The target is a TfuA-like core domain-containing protein from Actinomadura madurae, and the sequence shown may be a single domain of it. Its binding site brings together two helical stretches, far apart in sequence, and their adjoining loops. No binding measurements enter this account: every structure and every effect is a prediction.

Target sequence: MRRRRGGPGTVVFAGPSLPASTARALLPRADVRPPAALGDVQAAVRDGAGVVVLVDGFFERVPAVWHKELMFALSRGVRLYGGASMGALRAAELHPFGMIGVGEVFRRFRCGELTGDDEVTVLHATARGGHRALSEALVNIRVTVEAAVRDRVVTSDVGAALTAAAKATYYADRAYDRLLDDAADAGVDPAALDAFRRWLPSGAVDQKRADALRVLWAAAADAGAPPRPSFPYERTWIWRDLIGPGAPRSARPDQG

Starting binder, a helical minibinder of 81 residues: QDLMEEVQEELEELLEEMEERRERNRDMDEEDREDIEEDMEMVKDFLDTIKTIKQLPPDFREEFLRRIAKIVEKYERKLNE

Folding the sequences together gives this model.
């Protein structure tokens, strides 16, 4: 008889940053769940998770993962990892309390180089489409443009113009083809834009996916580590009203 | 002999075999068609992810590729049944 099947095991919240199949290749016994929304981390803790890896969460249309449910997980000794997307943002906010942040996006949030959820927010497919990204994350565009400047594909001035065009674009509309069109309309040298376009297939950087892989790798390396010390964390009446049993997280419109 | 190139080629060959199996058997039932399409999507996801692993440490790359190679072997056997 098998003693463990992922009992108080690992829960991963992933979507546009990392396909579920890839997550399972790295963590075969993990419970891979859709992007997290309000109450979903608390539910994983109540299900007996000893490790929670927060990669993706919903930023729009449904309430986001609440800081207090992350504090609750930490208070119960759960090893809580974050990276790539919502997880990076939350880890930057909660690493002083023991949340484990991993990756370049986390580092940039922690250092103040990135300050808003717009950096990591993307349009993504429904659950039936695996929550695949349908737009390009601003942070990916930033890192890609930085690489293009570093590799002398474009000048720093052209790089700044490309990044500014991406920042000005509504997150759901971000795509490299649109970015190039907008930069051309703004008067950027067509030869520089053509050089960037030709370089993109080999040079584009998916920093969110790289960080998602890193955070799962870190969680896998900690498999079998003892629980962290618990600590008291008082849950208030507002907690019961927002994320208690019966909260509408299970009725989310994107759950397909 | 680069392990990354070898695994990438195996994934591409596996995807082609899956595509051929789907095309040869247009009358397969709904469940079997959904299964092969899910398997094909998994292979496409691995191919996309391999592009990203180049920027990760060598020990990560080797372990990831080893796990993918085992998965390819599993699905090659499944496809030949």
């Amino acid at each position: 008889m098998r003693r463990r099947r992922g009992g108080p095991g690992t829960v991963v919240f992933a979507g546009p940053s990392l396909p579920a199949s890839t997550a399972r290749a790295l963590l075969p016994r993990a419970d891979v769940r859709p992007p997290a929304a309000l109450g979903d981390v608390q539910a994983a803790v109540r299900d007996g998770a000893g490790v929670v890896v927060l990669v993706d969460g919903f930023f729009e249309r449904v309430p986001a993962v609440w800081h207090k449910e992350l504090m609750f997980a930490l208070s119960r000794g759960v090893r809580l990892y974050g990276g790539a997307s919502m997880g990076a943002l939350r880890a930057a906010e909660l690493h002083p309390f023991g949340m484990i942040g991993v990756g370049e996006v986390f580092r940039r949030f922690r250092c103040g180089e990135l300050t808003g959820d717009d950096e990591v927010t993307v349009l993504h497919a429904t659950a039936r489409g695996g929550h695949r990204a349908l737009s390009e994350a601003l942070v990916n565009i930033r890192v890609t443009v930085e690489a293009a400047v570093r590799d002398r594909v474009v000048t720093s001035d052209v790089g700044a113009a490309l990044t500014a065009a991406a920042k000005a674009t509504y997150y759901a509309d971000r795509a490299y083809d649109r970015l190039l069109d907008d930069a051309a309309d703004a008067g950027v040298d067509p030869a520089a834009l053509d050089a960037f376009r030709r370089w993109l297939p080999s040079g584009a950087v998916d920093q969110k996916r790289a960080d998602a892989l890193r955070v799962l790798w870190a969680a896998a390396a900690d498999a079998g580590a003892p629980p962290r010390p618990s600590f008291p964390y008082e849950r208030t009446w507002i907690w019961r009203d927002l994320i208690g049993p019966g909260a509408p997280r299970s009725a989310r419109p994107d759950q397909g | 002999q680069d392990l990354m190139e070898e695994v990438q080629e195996e994934l591409e060959e596996l995807l082609e075999e899956m595509e051929e199996r789907r095309e040869r058997n247009r009358d397969m039932d709904e469940e079997d068609r959904e299964d092969i399409e899910e398997d094909m999507e998994m292979v496409k996801d691995f191919l996309d992810t391999i592009k990203t692993i180049k920027q990760l440490p060598p020990d990560f790359r080797e372990e990831f590729l080893r796990r993918i190679a085992k998965i390819v072997e599993k699905y090659e056997r499944k496809l030949n049944e």

One side of the target's site runs from Leu18 to Leu27. The other, between Val205 and Ala220, presents Arg209 and Arg214 alongside nonpolar Ala210, Leu213 and Trp217. The binder meets this surface with its second and third helices and the connecting loop. Each design is made from, and compared with, the parent sequence, meaning the best one so far.

## Design 1

Once Asp45 to Arg, Phe64 to Asn and Ile71 to Val are made, the binder is predicted to grip the target far more loosely than the parent sequence does. In the parent, Asp45 rests against the target's Pro19, Phe64 covers its Thr22 and Leu26, and Ile71 grazes its Ala25. The variant has no reliable placement, so its contacts are unknown. Losing a nonpolar ring and adding positive charge near the target's arginines are both plausible costs.

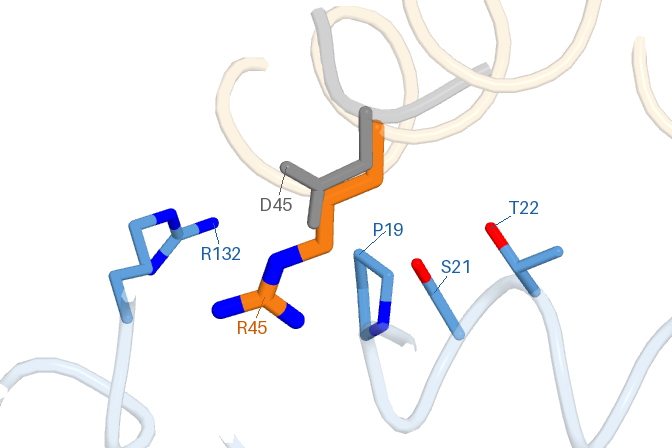
Asp45 to Arg, overlaid on the parent's pose near Pro19, Ser21, Thr22 and Arg132, with the old side chain gray, the new one orange and target residues blue. Only one of the repeated predictions is pictured each time, with dashes for its possible hydrogen bonds; only those that persist from model to model count as bonds in the text.

## Design 2

Asp29 to Ser with Ile71 to His is a predicted regression from the parent sequence. Position 29, in a loop, has no lasting contact with the target in either form, and His71 only brushes the target's Ala25, as isoleucine does. The contacts do not explain the decline.

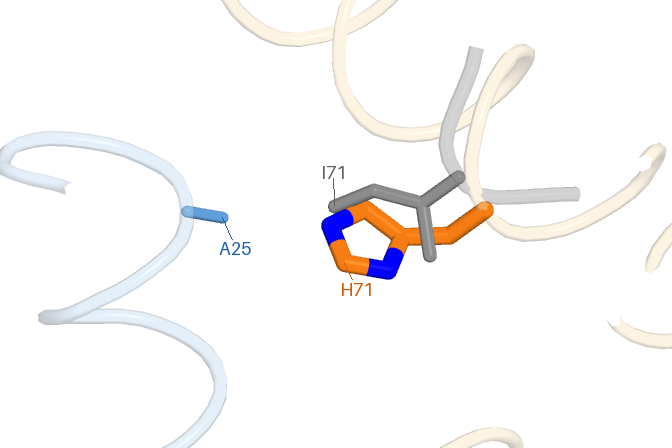
Ile71 to His beside the target's Ala25.

## Design 3

The model estimates that Phe60 to Met and Glu63 to Phe boost binding. Phe60 lies on the target's Leu26, Leu213 and Trp217, whereas Met60 lies on Arg214 and Trp217. Phe63 keeps the glutamate's contact with the target's Trp217 and extends to Ala220. The binder's Phe64 now also reaches Leu213 and Trp217, although a few contacts along the second helix lapse.

An aromatic ring probably suits the tryptophan's broad face better than a carboxylate does, but the two changes cannot be credited separately. Both are carried forward in the new parent sequence.

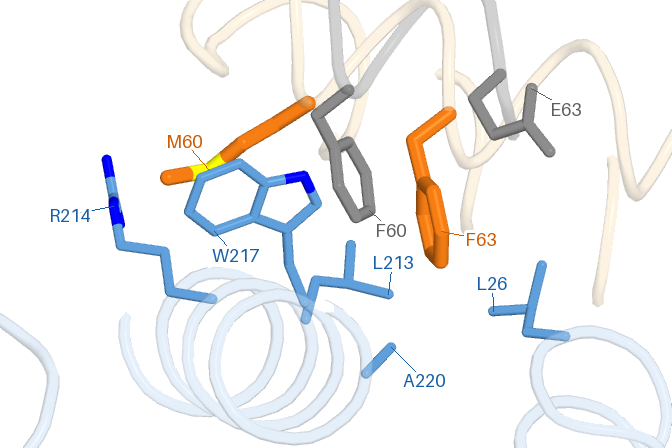
Phe60 to Met and Glu63 to Phe among the target's Leu26, Leu213, Arg214, Trp217 and Ala220.

## Design 4

Glu41 to Gly, Leu56 to Glu and Phe63 to Asn are predicted to impair binding severely. Glu56 forms a salt bridge with the target's Arg214 but gives up the leucine's contact with Leu213. Asn63 still meets the target's Trp217 but not Ala220, and the binder's Phe64 loses Leu213 and Trp217. One ion pair seems poor compensation for this nonpolar cover. Position 41 makes no persistent contact either way, though glycine may loosen its helix.

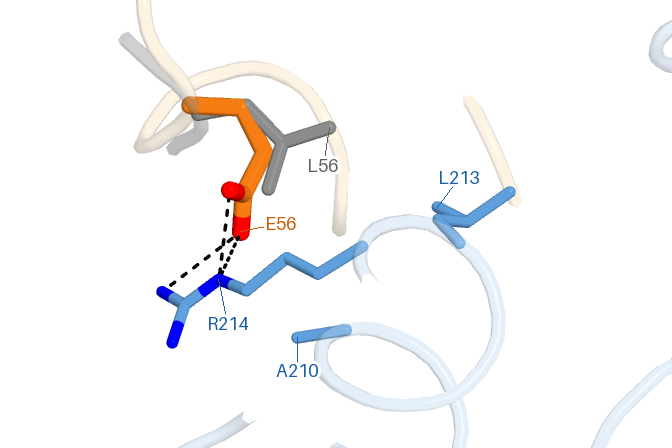
Leu56 to Glu near the target's Ala210, Leu213 and Arg214.

## Design 5

Under Phe63 to Ser, Phe64 to Tyr and Arg67 to His, the modelled interface becomes much weaker. Ser63 retains the target's Trp217 but loses Ala220. Tyr64 keeps the phenylalanine's contacts and adds hydrogen bonds to the target backbone at Leu213 and Trp217, while position 67 moves its backbone bond from the target's Leu26 to Ala25. The extra bonds do not rescue the design, perhaps because the ring at 63 is gone or because burying a hydroxyl at 64 is costly.

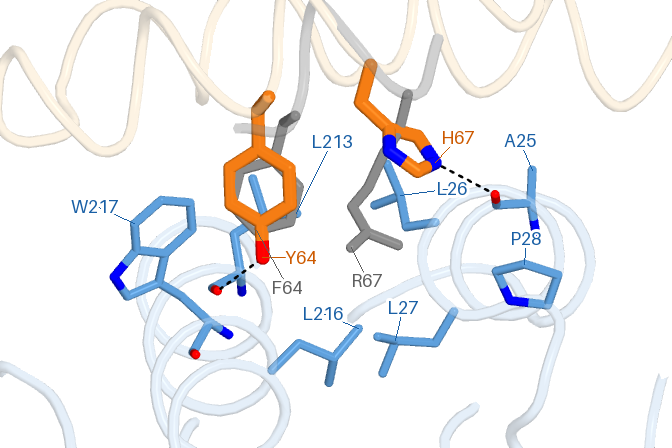
Phe64 to Tyr and Arg67 to His near the target's Ala25, Leu26, Leu213 and Trp217.

## Design 6

The variant with Glu41 to Leu, Asp45 to Tyr and Arg67 to Phe is computed to engage the target less strongly than the parent sequence. Leu41 finds no steady partner. Tyr45 reaches the target's Ser17, Pro19 and Arg209, with hydrogen bonds, where aspartate only skims the surface. Phe67 trades the arginine's hold on the target's Leu26 for packing on Ser21, Thr22 and Ala25, and the binder's Phe46 loses the latter two. The new rings may be displacing useful contacts.

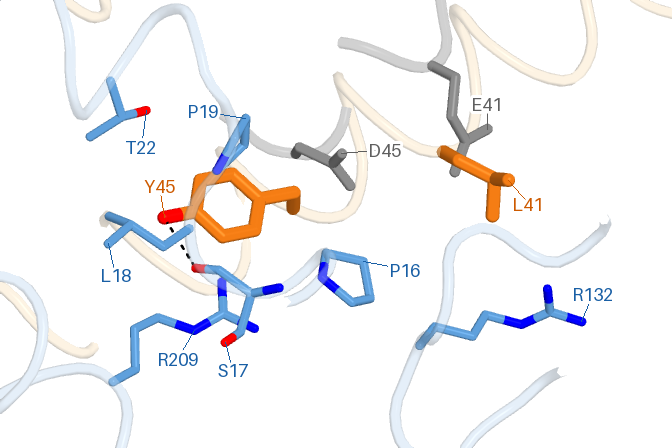
Asp45 to Tyr and Glu41 to Leu near the target's Ser17, Pro19, Arg132 and Arg209.

## Design 7

With Phe46 to Leu, Phe63 to Arg and Ile68 to Val, the binder is expected to hold the target much more loosely. Position 46 now only grazes the target's Thr22 and Ala25, position 63 loses Ala220 and hardly meets Trp217, and position 68 falls away from Leu26. A new salt bridge from the binder's Asp48 to the target's Arg209 apparently cannot offset thinner packing in three places.

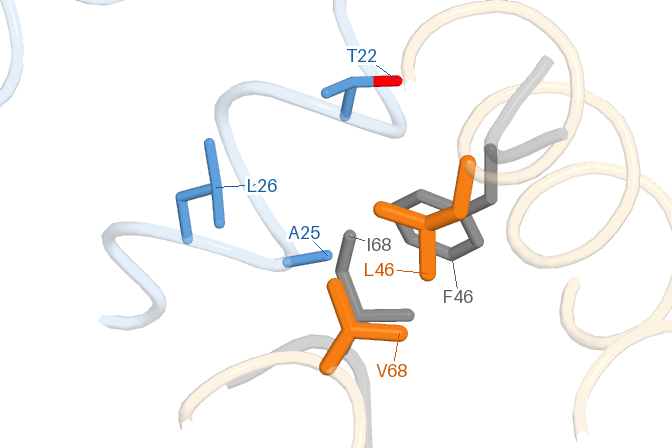
Phe46 to Leu and Ile68 to Val facing the target's Thr22, Ala25 and Leu26.

## Design 8

Met42 to Ala, Met60 to Val and Arg67 to Gln bring no appreciable predicted change from the parent sequence, which is retained. Ala42 loses the target's Ser21, and Val60 keeps Trp217 but not Arg214. Gln67 reproduces both the arginine's packing on the target's Leu26 and its hydrogen bond to that backbone, suggesting that a flexible donor can serve here without a charge.

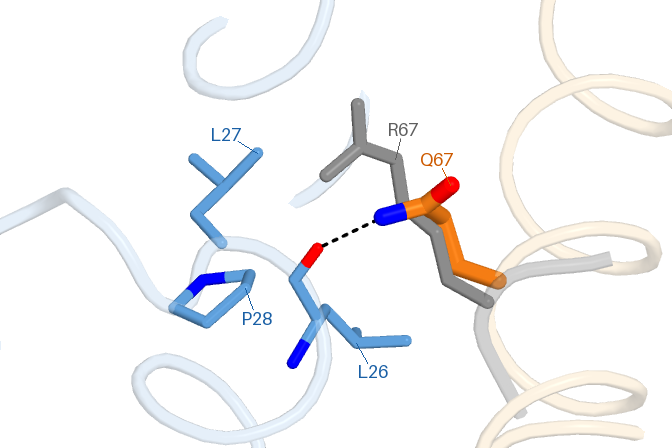
Arg67 to Gln beside the target's Leu26, Leu27 and Pro28.

## Design 9

The model estimates that Thr49 to Glu and Leu56 to Trp diminish binding. Thr49 hydrogen-bonds to the target's Arg209 and packs against Leu213; glutamate instead pairs its charge with Arg209 and bonds to Thr22. Trp56 keeps the target's Leu213 but loses Arg214. The binder shifts, and its Thr52 leaves the target's Arg209 and Ala210, so the larger side chains may not fit the original seating.

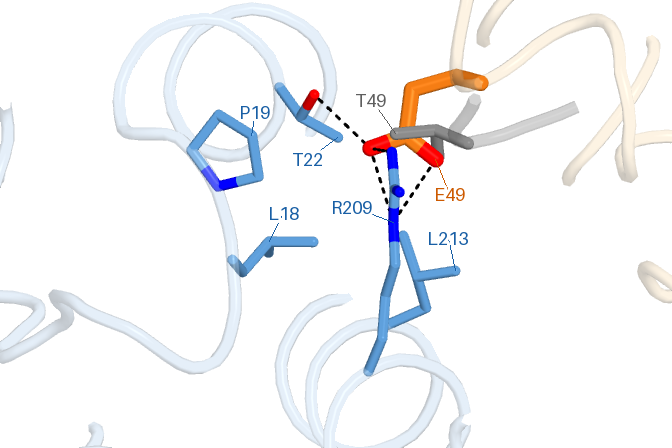
Thr49 to Glu among the target's Leu18, Pro19, Thr22, Arg209 and Leu213.

## Design 10

Gln55 to Met, Asp59 to Glu and Met60 to Arg probably impair binding greatly, by prediction. Met55 gains packing on the target's Val205 and Ala210 and a backbone bond to Arg214, while position 59 still only skims Trp217. Arg60 stays on the target's Trp217 but brings positive charge close to Arg214, where methionine packs without repulsion. That is a likely liability, although no design isolates it.

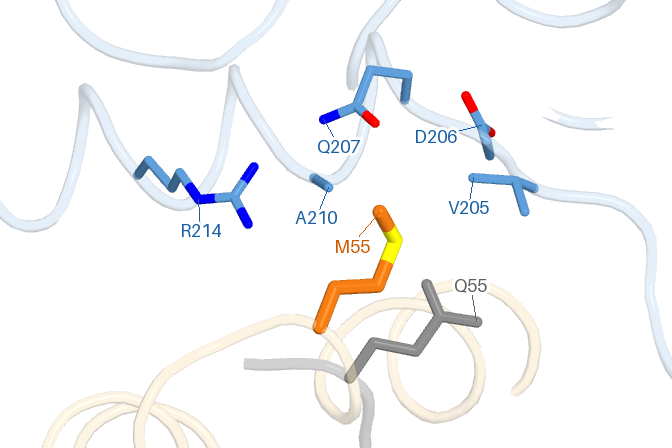
Gln55 to Met near the target's Val205, Ala210 and Arg214.

## Design 11

Under Thr49 to Gln and Ile68 to Ser, the predicted interface becomes far weaker. No dependable arrangement emerges for the variant. The changes remove a compact threonine bridging the target's Arg209 and Leu213 and an isoleucine resting on its Leu26. A longer amide and a small hydroxyl plausibly substitute poorly against these leucines.

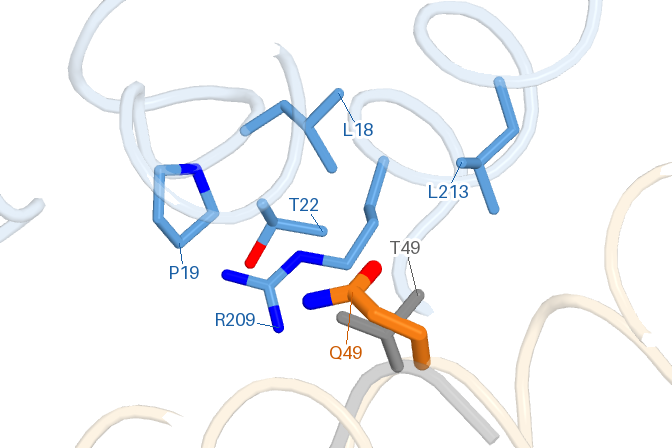
Thr49 to Gln near the target's Thr22, Arg209 and Leu213.

## Design 12

The variant with Met40 to Ile, Met42 to Gln and Ile71 to His is predicted to engage the target more strongly than the parent sequence. Position 40 makes no regular contact before or after. Gln42 preserves the methionine's packing on the target's Ser21 and adds hydrogen bonds to Ser21 and Thr22. His71 likewise keeps the target's Ala25 and adds a bond to its backbone.

Polar groups seem to suit this edge, but no single change is isolated, and His71 makes no such bond in design 2, which has a different parent and accompanying change. All three changes pass into the new parent sequence.

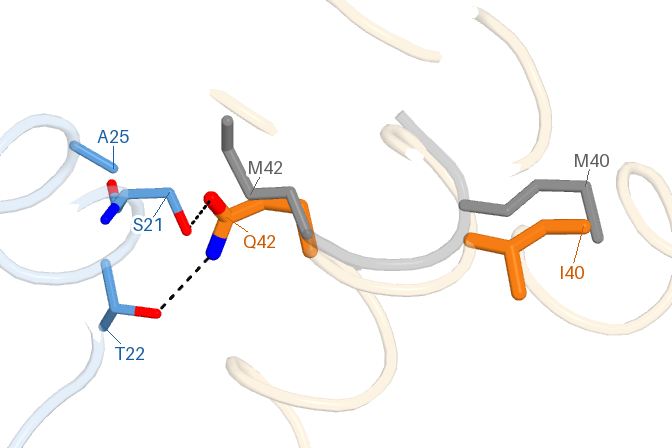
Met42 to Gln and Met40 to Ile, with the target's Ser21, Thr22 and Ala25.

## Design 13

Once Glu19 to Arg, Phe46 to Leu and Glu76 to Arg are made, the binder is expected to grip about as tightly as the parent sequence, which stays. Binder positions 19 and 76 have no stable target contacts. Leu46 keeps the target's Thr22 but loses Ala25. The hydrogen bonds from the binder's Gln42 and His71 also lapse, which cautions against treating them as essential.

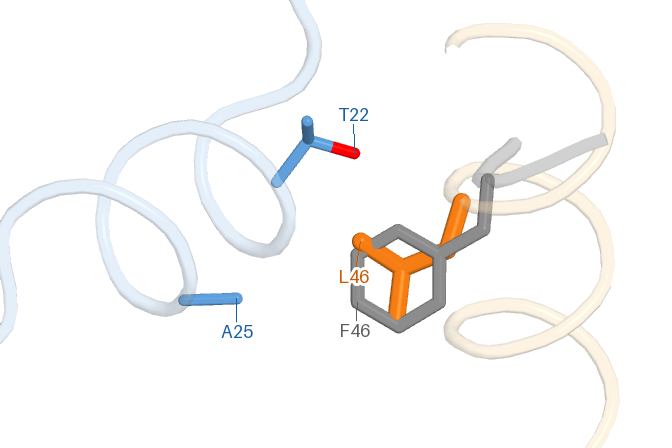
Phe46 to Leu against the target's Thr22 and Ala25.

## Design 14

Phe46 to Arg with Phe63 to Met is a large predicted regression. Arg46 exchanges packing on the target's Thr22 and Ala25 for a hydrogen bond to its Ser21 backbone. Met63 meets only the target's Trp217, whereas phenylalanine in this parent spans Leu27, Trp217 and Ala220. The bonds from Gln42 and His71 vanish too, but since design 13 tolerates that, lost nonpolar cover is the likelier cause.

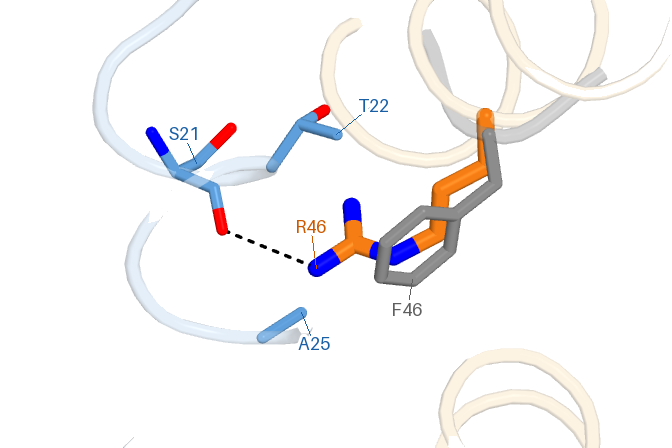
Phe46 to Arg near the target's Ser21, Thr22 and Ala25.

## Design 15

The model estimates that Phe46 to Asn, Asp48 to Trp and Ile68 to Phe sharply diminish binding. Trp48 spreads over the target's Ala204, Asp206 and Arg209, bonding to Asp206, where aspartate only brushes Arg209. However, Asn46 loses the target's Ala25 and scarcely reaches Thr22, Phe68 moves from Leu26 to Thr22, and the binder's Gln42 disengages. Peripheral gains apparently cannot replace packing on this helix.

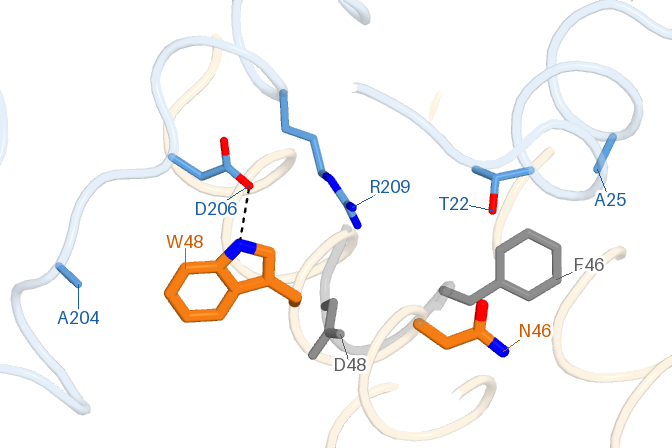
Asp48 to Trp and Phe46 to Asn with the target's Thr22, Ala25, Ala204, Asp206 and Arg209.

## Design 16

Asn25 to Asp, Ile36 to Leu and Asp59 to Glu are predicted to make little difference to binding, and are not kept. Binder positions 25 and 36 form no lasting target contacts. The longer Glu59 settles against the target's Trp217, which aspartate only grazes, without evident benefit. This also suggests that Glu59 is not the main liability in design 10.

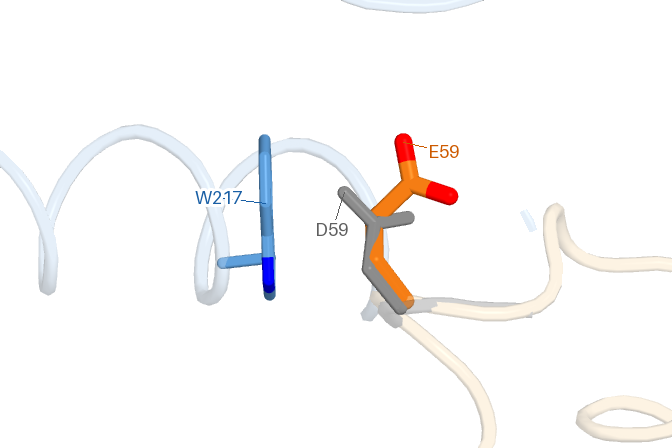
Asp59 to Glu beside the target's Trp217.

## Design 17

Under Asp48 to Glu and Glu62 to Asp, the computed interface becomes neither stronger nor weaker, and the parent sequence stands. Glu48 turns a glancing contact with the target's Arg209 into packing, while position 62 remains unengaged. Both changes preserve charge, and side-chain length seems to matter little here.

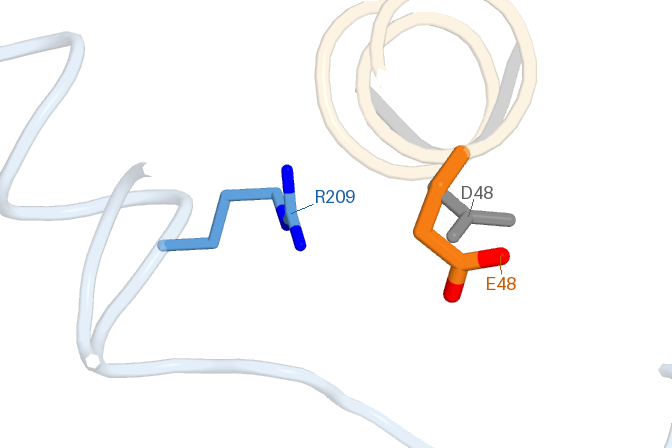
Asp48 to Glu beside the target's Arg209.

## The binder and its site

The best sequence is design 12, which combines Phe60 to Met and Glu63 to Phe with Met40 to Ile, Met42 to Gln and Ile71 to His. Its interface is modelled with confidence, and it is predicted to bind far better than the starting binder.

Final sequence: QDLMEEVQEELEELLEEMEERRERNRDMDEEDREDIEEDIEQVKDFLDTIKTIKQLPPDMREFFLRRIAKHVEKYERKLNE

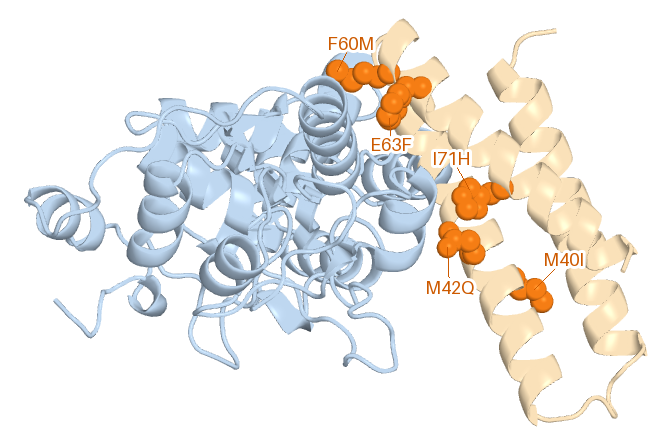
The final complex, with the target pale blue, the binder pale orange and side chains that differ from the start as orange spheres.

The predictions favor broad nonpolar cover over the target's Leu26, Leu213 and Trp217, supplied by the binder's Leu56, Phe63, Phe64 and Ile68. Every design that replaces Phe63 fares much worse, though always with other changes present. Position 60 appears to accept methionine or valine, and position 46 phenylalanine or leucine against the target's Thr22.

Around this core, they favor compact Thr49 and Thr52 beside the target's Arg209 and Leu213, and a flexible donor, arginine or glutamine, at 67 for its Leu26 backbone. Gln42 and His71 fit the polar edge, although their hydrogen bonds appear dispensable.

The predictions disfavor positive charge at 60 beside the target's Arg214, longer side chains at 49, polar replacements at 46, 56, 63, 64 and 68, and new salt bridges or bulky rings that come at the expense of existing packing.